The starting design was a 118-residue nanobody (VHH) directed at an actinomycete protein containing a methylated-DNA-[protein]-cysteine S-methyltransferase DNA-binding domain. All structures and binding effects described here came from computation, not measurement.

Target sequence: MTSLEQPPDSAPGRDPAGFGGLVAAVVRAIPAGRVLSYGDIAELLERGGPRQVAAVMAAGAPGTAGWPWWRVVRADGSLPERLRPAALAEYRAEGTPLRAAADRPDMRRARWTPDAGELGELDRLHAALSVRRDPMDA

Starting nanobody: QVQLQESGGGLVQAGGSLRLSCAASAADFYRLRLGWYRQAPGKERAAAAAADSFGRTKAADSVKGRFTISRDNAKNTVYLQMNSLKPEDTAVYYCAAFRQFGSDPDYWGQGTQVTVSS

Backbone model:
Amino acid sequence: MTSLEQPPDSAPGRDPAGFGGLVAAVVRAIPAGRVLSYGDIAELLERGGPRQVAAVMAAGAPGTAGWPWWRVVRADGSLPERLRPAALAEYRAEGTPLRAAADRPDMRRARWTPDAGELGELDRLHAALSVRRDPMDA
Amino acid sequence: QVQLQESGGGLVQAGGSLRLSCAASAADFYRLRLGWYRQAPGKERAAAAAADSFGRTKAADSVKGRFTISRDNAKNTVYLQMNSLKPEDTAVYYCAAFRQFGSDPDYWGQGTQVTVSS
């Protein structure tokens, strides 16, 4: 466990070069009006899975982190019910496409698909963070 | 569910080109990872090219630089452009789709024959 805080993949939440730092870099890059699912982030990073991403998001709980937490959702566009009112306010402010019921993003329209330049920027950030961490540093 | 149908196979001379298409019926095509596999006579089916749900692509070393996978989410279609074809590229080519984190394809097409003559 991490002092209690541990997301397992280790205890993380502390090393920007680790998995948590990679997740944070992707999250901060999501444009206003767009979203990604937890699985989308793991796919972009080519590491981990949706549960590990969710653990990082939980450690940076909404209201305490400066990042756009509402732009990261479950595959169906939902968030835990307690977060929904605050997230909807942000979606309206950013023009995020919503389902007809207006209760969550319409993933088909709202999902961020980075263009080639945006992917290149994510790859550069990923490489800078991963190389320092992966080389074994154990 | 997901149904996949290939087209565009046929006979082509060595050095030539073909473009395979795979039409998918899937409500969530945009989130699928996609691949092209091939099976030559007497060989095991092997991956030739793949694309993730963000359009990043890979190709097997044996076809790198000659085969290019692409996808068109608006048309629910994935393509394989095959250039500089060689007789050893002769195979049945299969379109395949994966759930986002599956290691094996969950869905397969019926295959289309490509025959490269010398």

Residues are numbered sequentially along each chain, not by an antibody scheme. The binder sat against the target helix bearing Asp40, Glu43 and Leu44. Its CDR2 (Asp52, Ser53, Phe54 and Arg56) covered that helix and nearby loops, while Gln100 and Phe101 of CDR3 lay around target Gly39 to Glu43. In CDR1, Arg33 met target Glu43, Ala27 met Arg108, and Tyr30 lay against Arg108 and Arg111.

## Trial 1: Y30V

Y30V replaced the binder tyrosine that rested on target Arg108 and Arg111. The model predicted impaired binding relative to the start. Val30 only grazed Arg111, while binder Arg31 formed a salt bridge with target Asp40 but also approached the like-charged Arg111. Valine was probably too short to cover the arginines as a ring could.

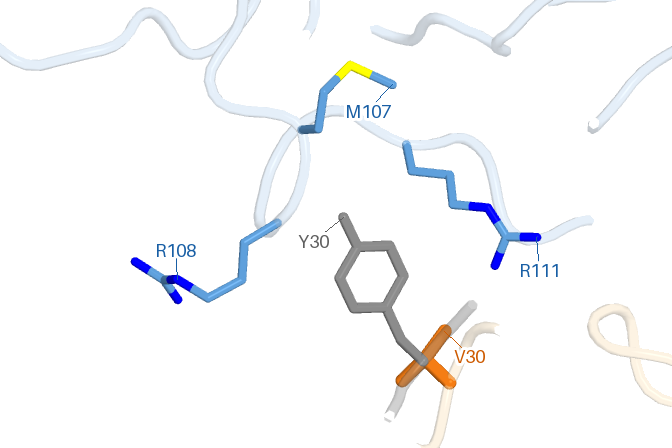
Y30V beside target Met107, Arg108 and Arg111, with the old side chain gray, the new one orange and target residues blue. These views use one predicted model apiece and draw its polar contacts as dashes; the text counts only contacts that most of the models share.

## Trial 2: R31G

R31G removed a CDR1 side chain that just brushed target Ala75. Given this replacement, the model expected diminished binding. Gly31 had no lasting contact, and binder Gln100 lost its hydrogen bonds to target Asp40 and Glu43. The cost may have been indirect, since glycine can loosen a loop.

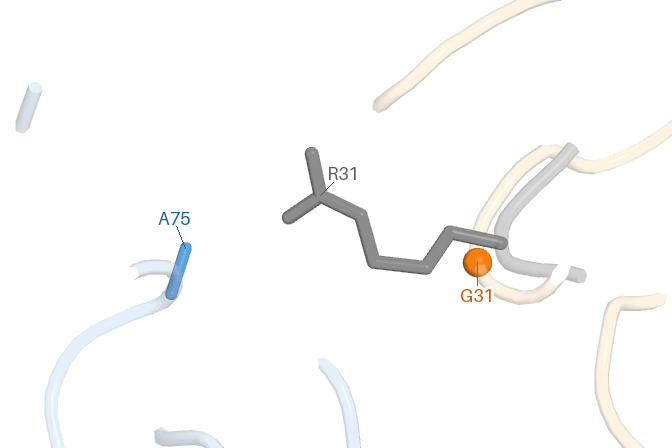
R31G with target Ala75.

## Trial 3: Q100S

Q100S shortened the binder glutamine that touched target Gly39 and hydrogen-bonded to Asp40 and Glu43. Once it was made, the predicted interaction stayed about as strong, and the start remained the running best. Ser100 made no steady contact, but binder Lys58 gained a salt bridge with target Asp134. The glutamine's bonds were apparently dispensable or compensated.

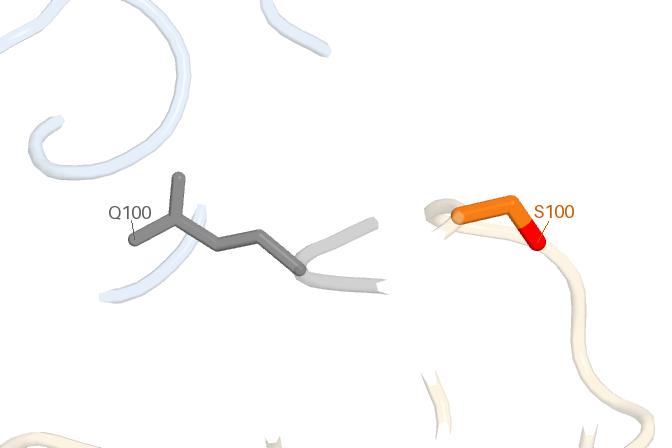
Q100S, with the old binder overlaid on the new pose and no target residue near enough to draw.

## Trial 4: R56F

Binder Arg56 hydrogen-bonded to the backbone of target Glu43 and Leu44, lay against Leu119 and formed a salt bridge with Glu46. Introducing R56F sharply lowered predicted affinity. The model could not place the variant reliably. Phenylalanine has neither the charge nor the hydrogen-bond donors that this acidic site seemed to need.

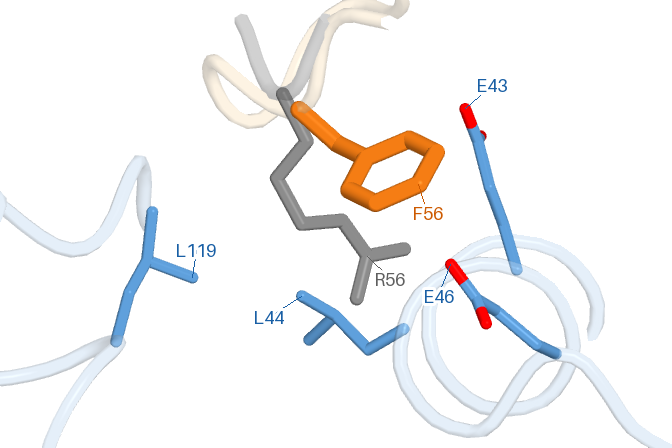
R56F overlaid on the earlier pose, with target Glu43, Leu44, Glu46 and Leu119.

## Trial 5: R33Y

R33Y replaced the binder arginine lying against target Glu43. Under this replacement, computed affinity moved downward. Tyr33 hardly reached Glu43, the pose shifted, and binder Arg56 lost its packing on target Glu46. Removing a positive charge beside Glu43 was the likely cost.

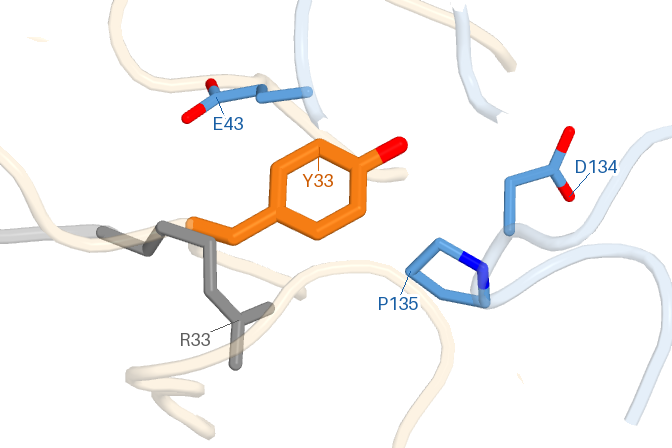
R33Y with target Glu43, Asp134 and Pro135.

## Trial 6: Y30A

Y30A cut the binder ring on target Arg108 and Arg111 back to a methyl group. The model output indicated impaired binding. Ala30 held no contact, the binder shifted, and its Arg31 again moved near target Asp40 and Arg111. As with valine, a small side chain apparently left the arginine patch uncovered.

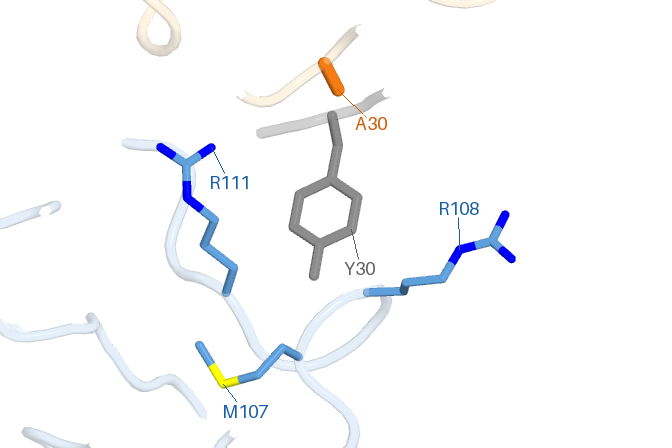
Y30A with target Met107, Arg108 and Arg111.

## Trial 7: F54W

F54W enlarged the binder ring nestled among target Leu36, Asp40, Glu43, Leu44, Arg111 and Pro114. Given this replacement, the model expected greatly diminished binding. Trp54 touched the same residues, but the pose moved. The pocket probably could not accept the larger indole without displacing the binder.

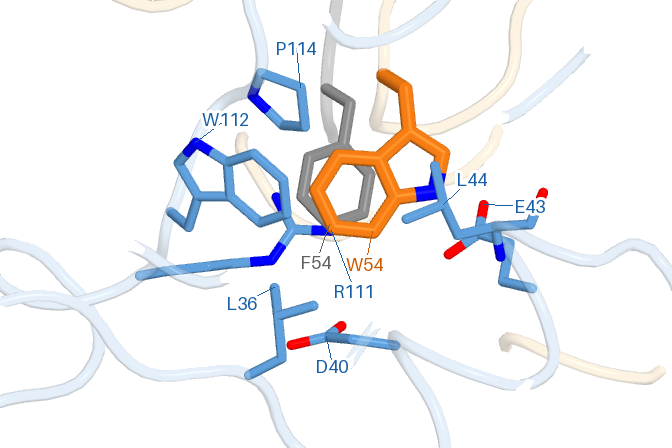
F54W among target Leu36, Asp40, Glu43, Leu44, Arg111, Trp112 and Pro114.

## Trial 8: F101Y

F101Y added a hydroxyl to the binder ring on target Gly39, Ala42, Glu43 and Pro50. Once it was made, the predicted interaction strengthened, and this variant became the running best. Tyr101 lay against Glu43, Glu46 and Arg47 and hydrogen-bonded to the Glu46 backbone. The ring's new position may have helped, though the contacts did not establish that the hydrogen bond was responsible.

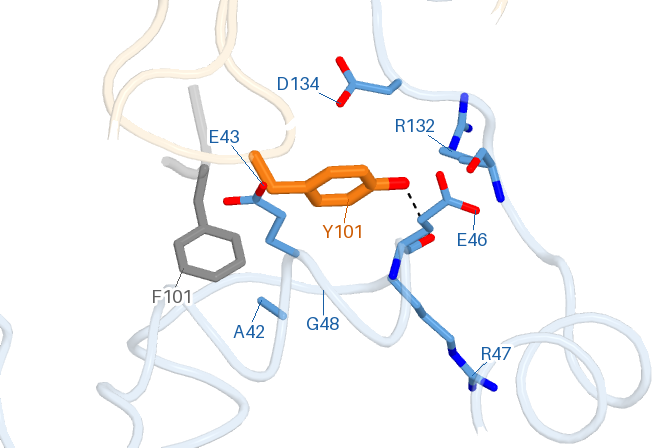
F101Y, with the old binder overlaid on the new pose, near target Ala42, Glu43, Glu46, Arg47 and Gly48.

## Trial 9: R56I

In the running best, binder Arg56 still bonded to the backbone of target Glu43 and Leu44, but its salt bridge was now with Asp123. Introducing R56I lowered predicted affinity steeply. No trustworthy pose emerged. As with phenylalanine, a nonpolar side chain apparently could not replace arginine's polar bonds.

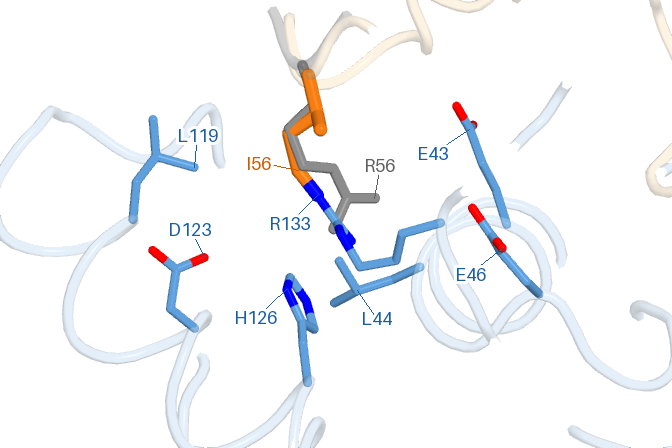
R56I with target Glu43, Leu44, Glu46, Leu119 and Asp123.

## Trial 10: Y30W

Y30W put a larger ring in place of the binder tyrosine on target Arg108 and Arg111. Under this replacement, computed affinity moved upward, making F101Y/Y30W the running best. Trp30 kept both arginine contacts and also reached Met107. A broad aromatic face suits arginine's flat, charged end, which would also explain the losses with valine and alanine.

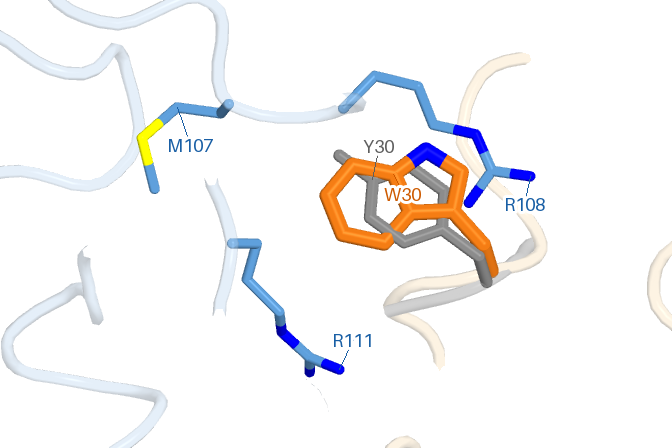
Y30W with target Met107, Arg108 and Arg111.

## Trial 11: F98S

F98S replaced a CDR3 phenylalanine that had no stable contact with the target. The model predicted improved binding, and the replacement was carried forward. Ser98 made no steady contact either, but the pose shifted: binder Arg33 gained a salt bridge with target Glu43, while binder Arg56 lost its bridge to Asp123. Removing the bulky ring may have let the loops settle more favorably.

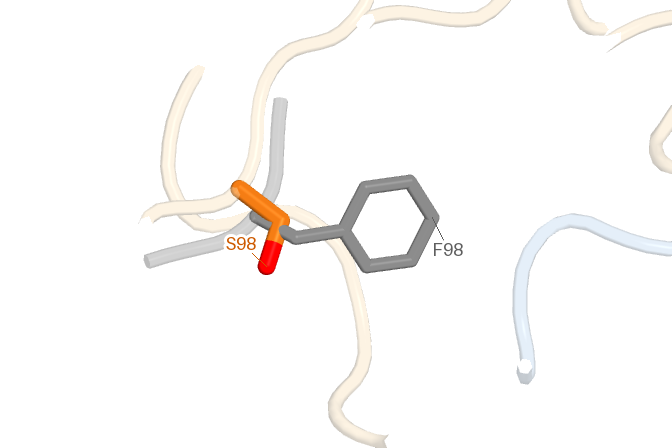
F98S, with no target residue near enough to draw.

## Trial 12: R33Y

R33Y was tried again, now with binder Arg33 salt-bridged to target Glu43. Given this replacement, the model expected much weaker binding. Tyr33 packed against Glu43 and hydrogen-bonded to it, but binder Tyr101 lost its bond to the target Glu46 backbone. A neutral hydrogen bond seemed a poor substitute for the charge pair, consistent with the larger penalty this time.

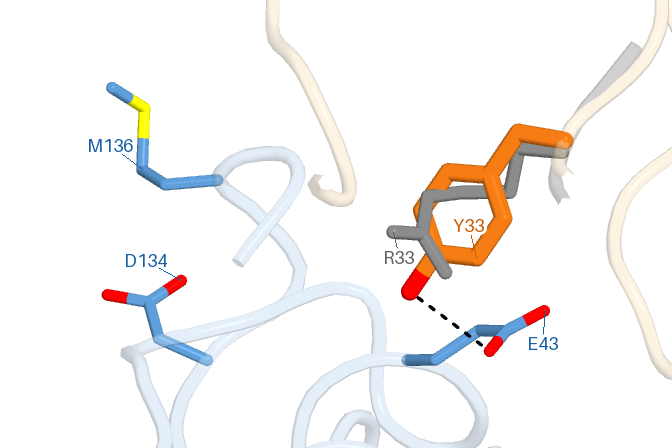
R33Y with target Glu43, Asp134 and Met136.

## Trial 13: F54V

F54V shrank the binder side chain in the pocket lined by target Leu36, Asp40, Glu43, Leu44, Arg111 and Pro114. Once it was made, the predicted interaction was severely undermined. The model found no dependable placement. Valine probably underfilled a pocket that tryptophan had overfilled.

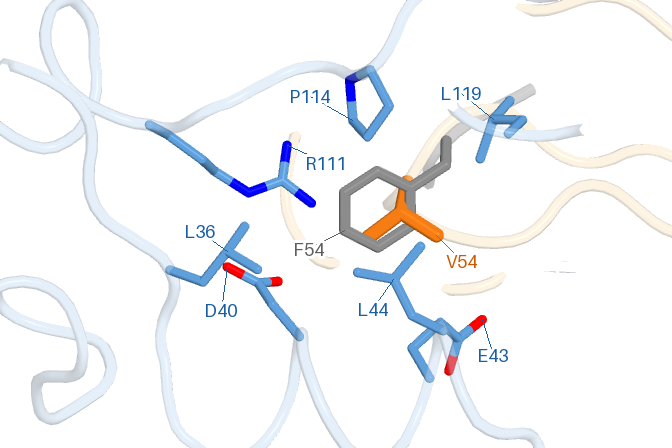
F54V among target Leu36, Asp40, Glu43, Leu44, Arg111, Pro114 and Leu119.

## Trial 14: Y101N

Binder Tyr101 lay against target Glu43 and Glu46 and bonded to the Glu46 backbone. Introducing Y101N lowered predicted affinity. The pose shifted, and Asn101 bonded to the backbone of target Ala42 without retaining the packing. That suggested the ring mattered more than simply having a hydrogen bond.

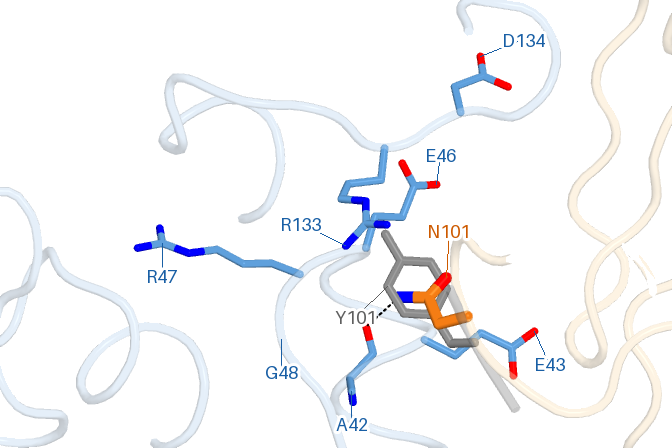
Y101N near target Ala42, Glu43, Glu46, Arg47 and Gly48.

## Trial 15: A27V

A27V enlarged the binder alanine whose backbone hydrogen-bonded to target Arg108. Under this replacement, computed affinity scarcely moved, and the running best stood. Val27 had no persistent contact, while binder Gln100 picked up target Pro50. The peripheral backbone bond apparently contributed little.

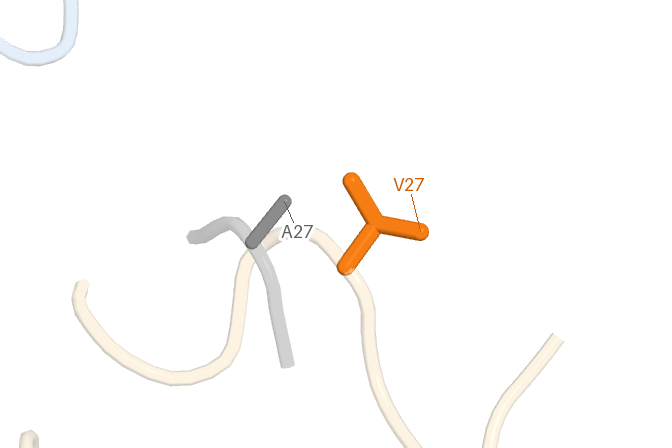
A27V, with no target residue near enough to draw.

## Trial 16: G102I

G102I added a branched side chain to a CDR3 glycine that made no steady target contact. The model output indicated impaired binding. Ile102 made none either, but the pose shifted and neighboring Tyr101 lost its hold on target Glu43 and Glu46. Glycine's flexibility or small size probably helped position that ring.

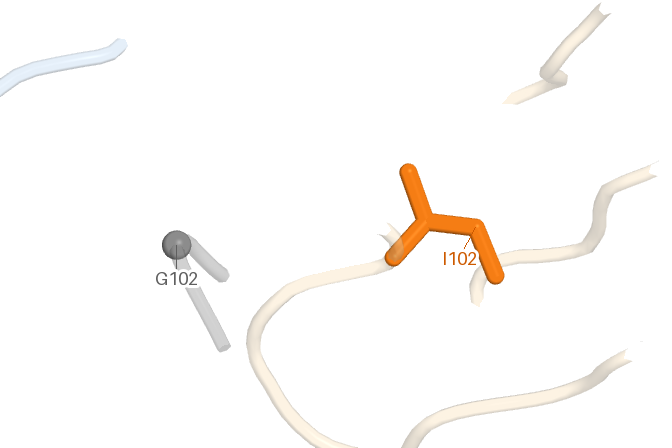
G102I, with the old binder overlaid on the new pose and no target residue near enough to draw.

## Trial 17: Y101F

Y101F removed the hydroxyl from the binder ring that packed on target Glu43 and Glu46 and bonded to the Glu46 backbone. Given this replacement, the model expected essentially unaltered binding, so tyrosine stayed. Phe101 lost the hydrogen bond but kept both packing contacts and added target Glu5 and Pro8. The ring apparently sufficed in this background, or the new contacts offset the loss.

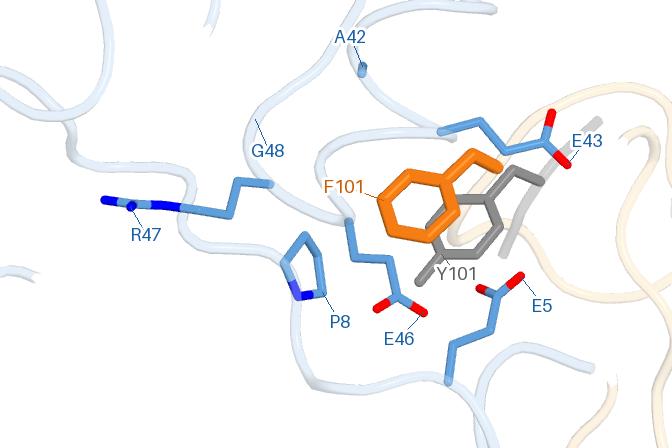
Y101F with target Glu5, Pro8, Ala42, Glu43, Glu46 and Arg47.

## The overall best design

The best design was Y30W/F98S/F101Y, reached in trial 11. It had a confidently modelled interface and was predicted to bind far better than the start.

Final sequence: QVQLQESGGGLVQAGGSLRLSCAASAADFWRLRLGWYRQAPGKERAAAAAADSFGRTKAADSVKGRFTISRDNAKNTVYLQMNSLKPEDTAVYYCAASRQYGSDPDYWGQGTQVTVSS

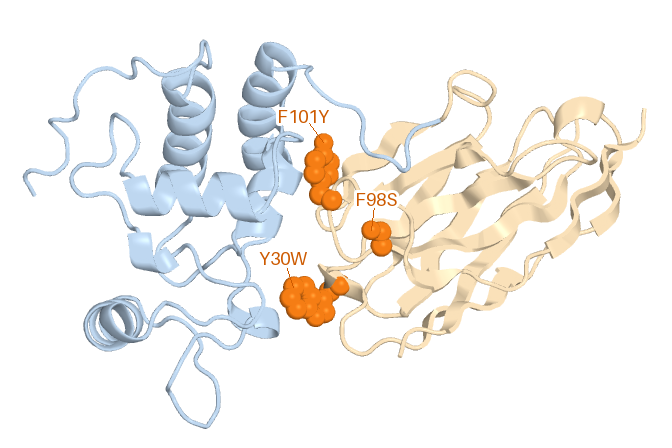
The final complex, with the target pale blue, the binder pale orange and the side chains that differ from the start as orange spheres.

## What this target wants from a binder

The predictions favored a binder centered on target Glu43, with CDR2 carrying the core. Binder Phe54 filled the pocket around target Leu36, Leu44 and Pro114, and Arg56 bonded to the backbone of Glu43 and Leu44. Binder Arg33 paired with Glu43. Binder Ser53 hydrogen-bonded to target Glu43 and Arg111, though it was never varied.

On the flanks, the model favored aromatic rings: tryptophan at binder position 30 over target Met107, Arg108 and Arg111, and tyrosine or, in the final background, phenylalanine at 101 against Glu43 and Glu46. Serine at 98 and glycine at 102 seemed to help indirectly, while positions 27 and 100 tolerated the replacements tried.

The predictions argued against resizing Phe54, replacing Arg33 or Arg56 with uncharged side chains, putting small residues at 30 or 101, glycine at 31, and bulk at 102.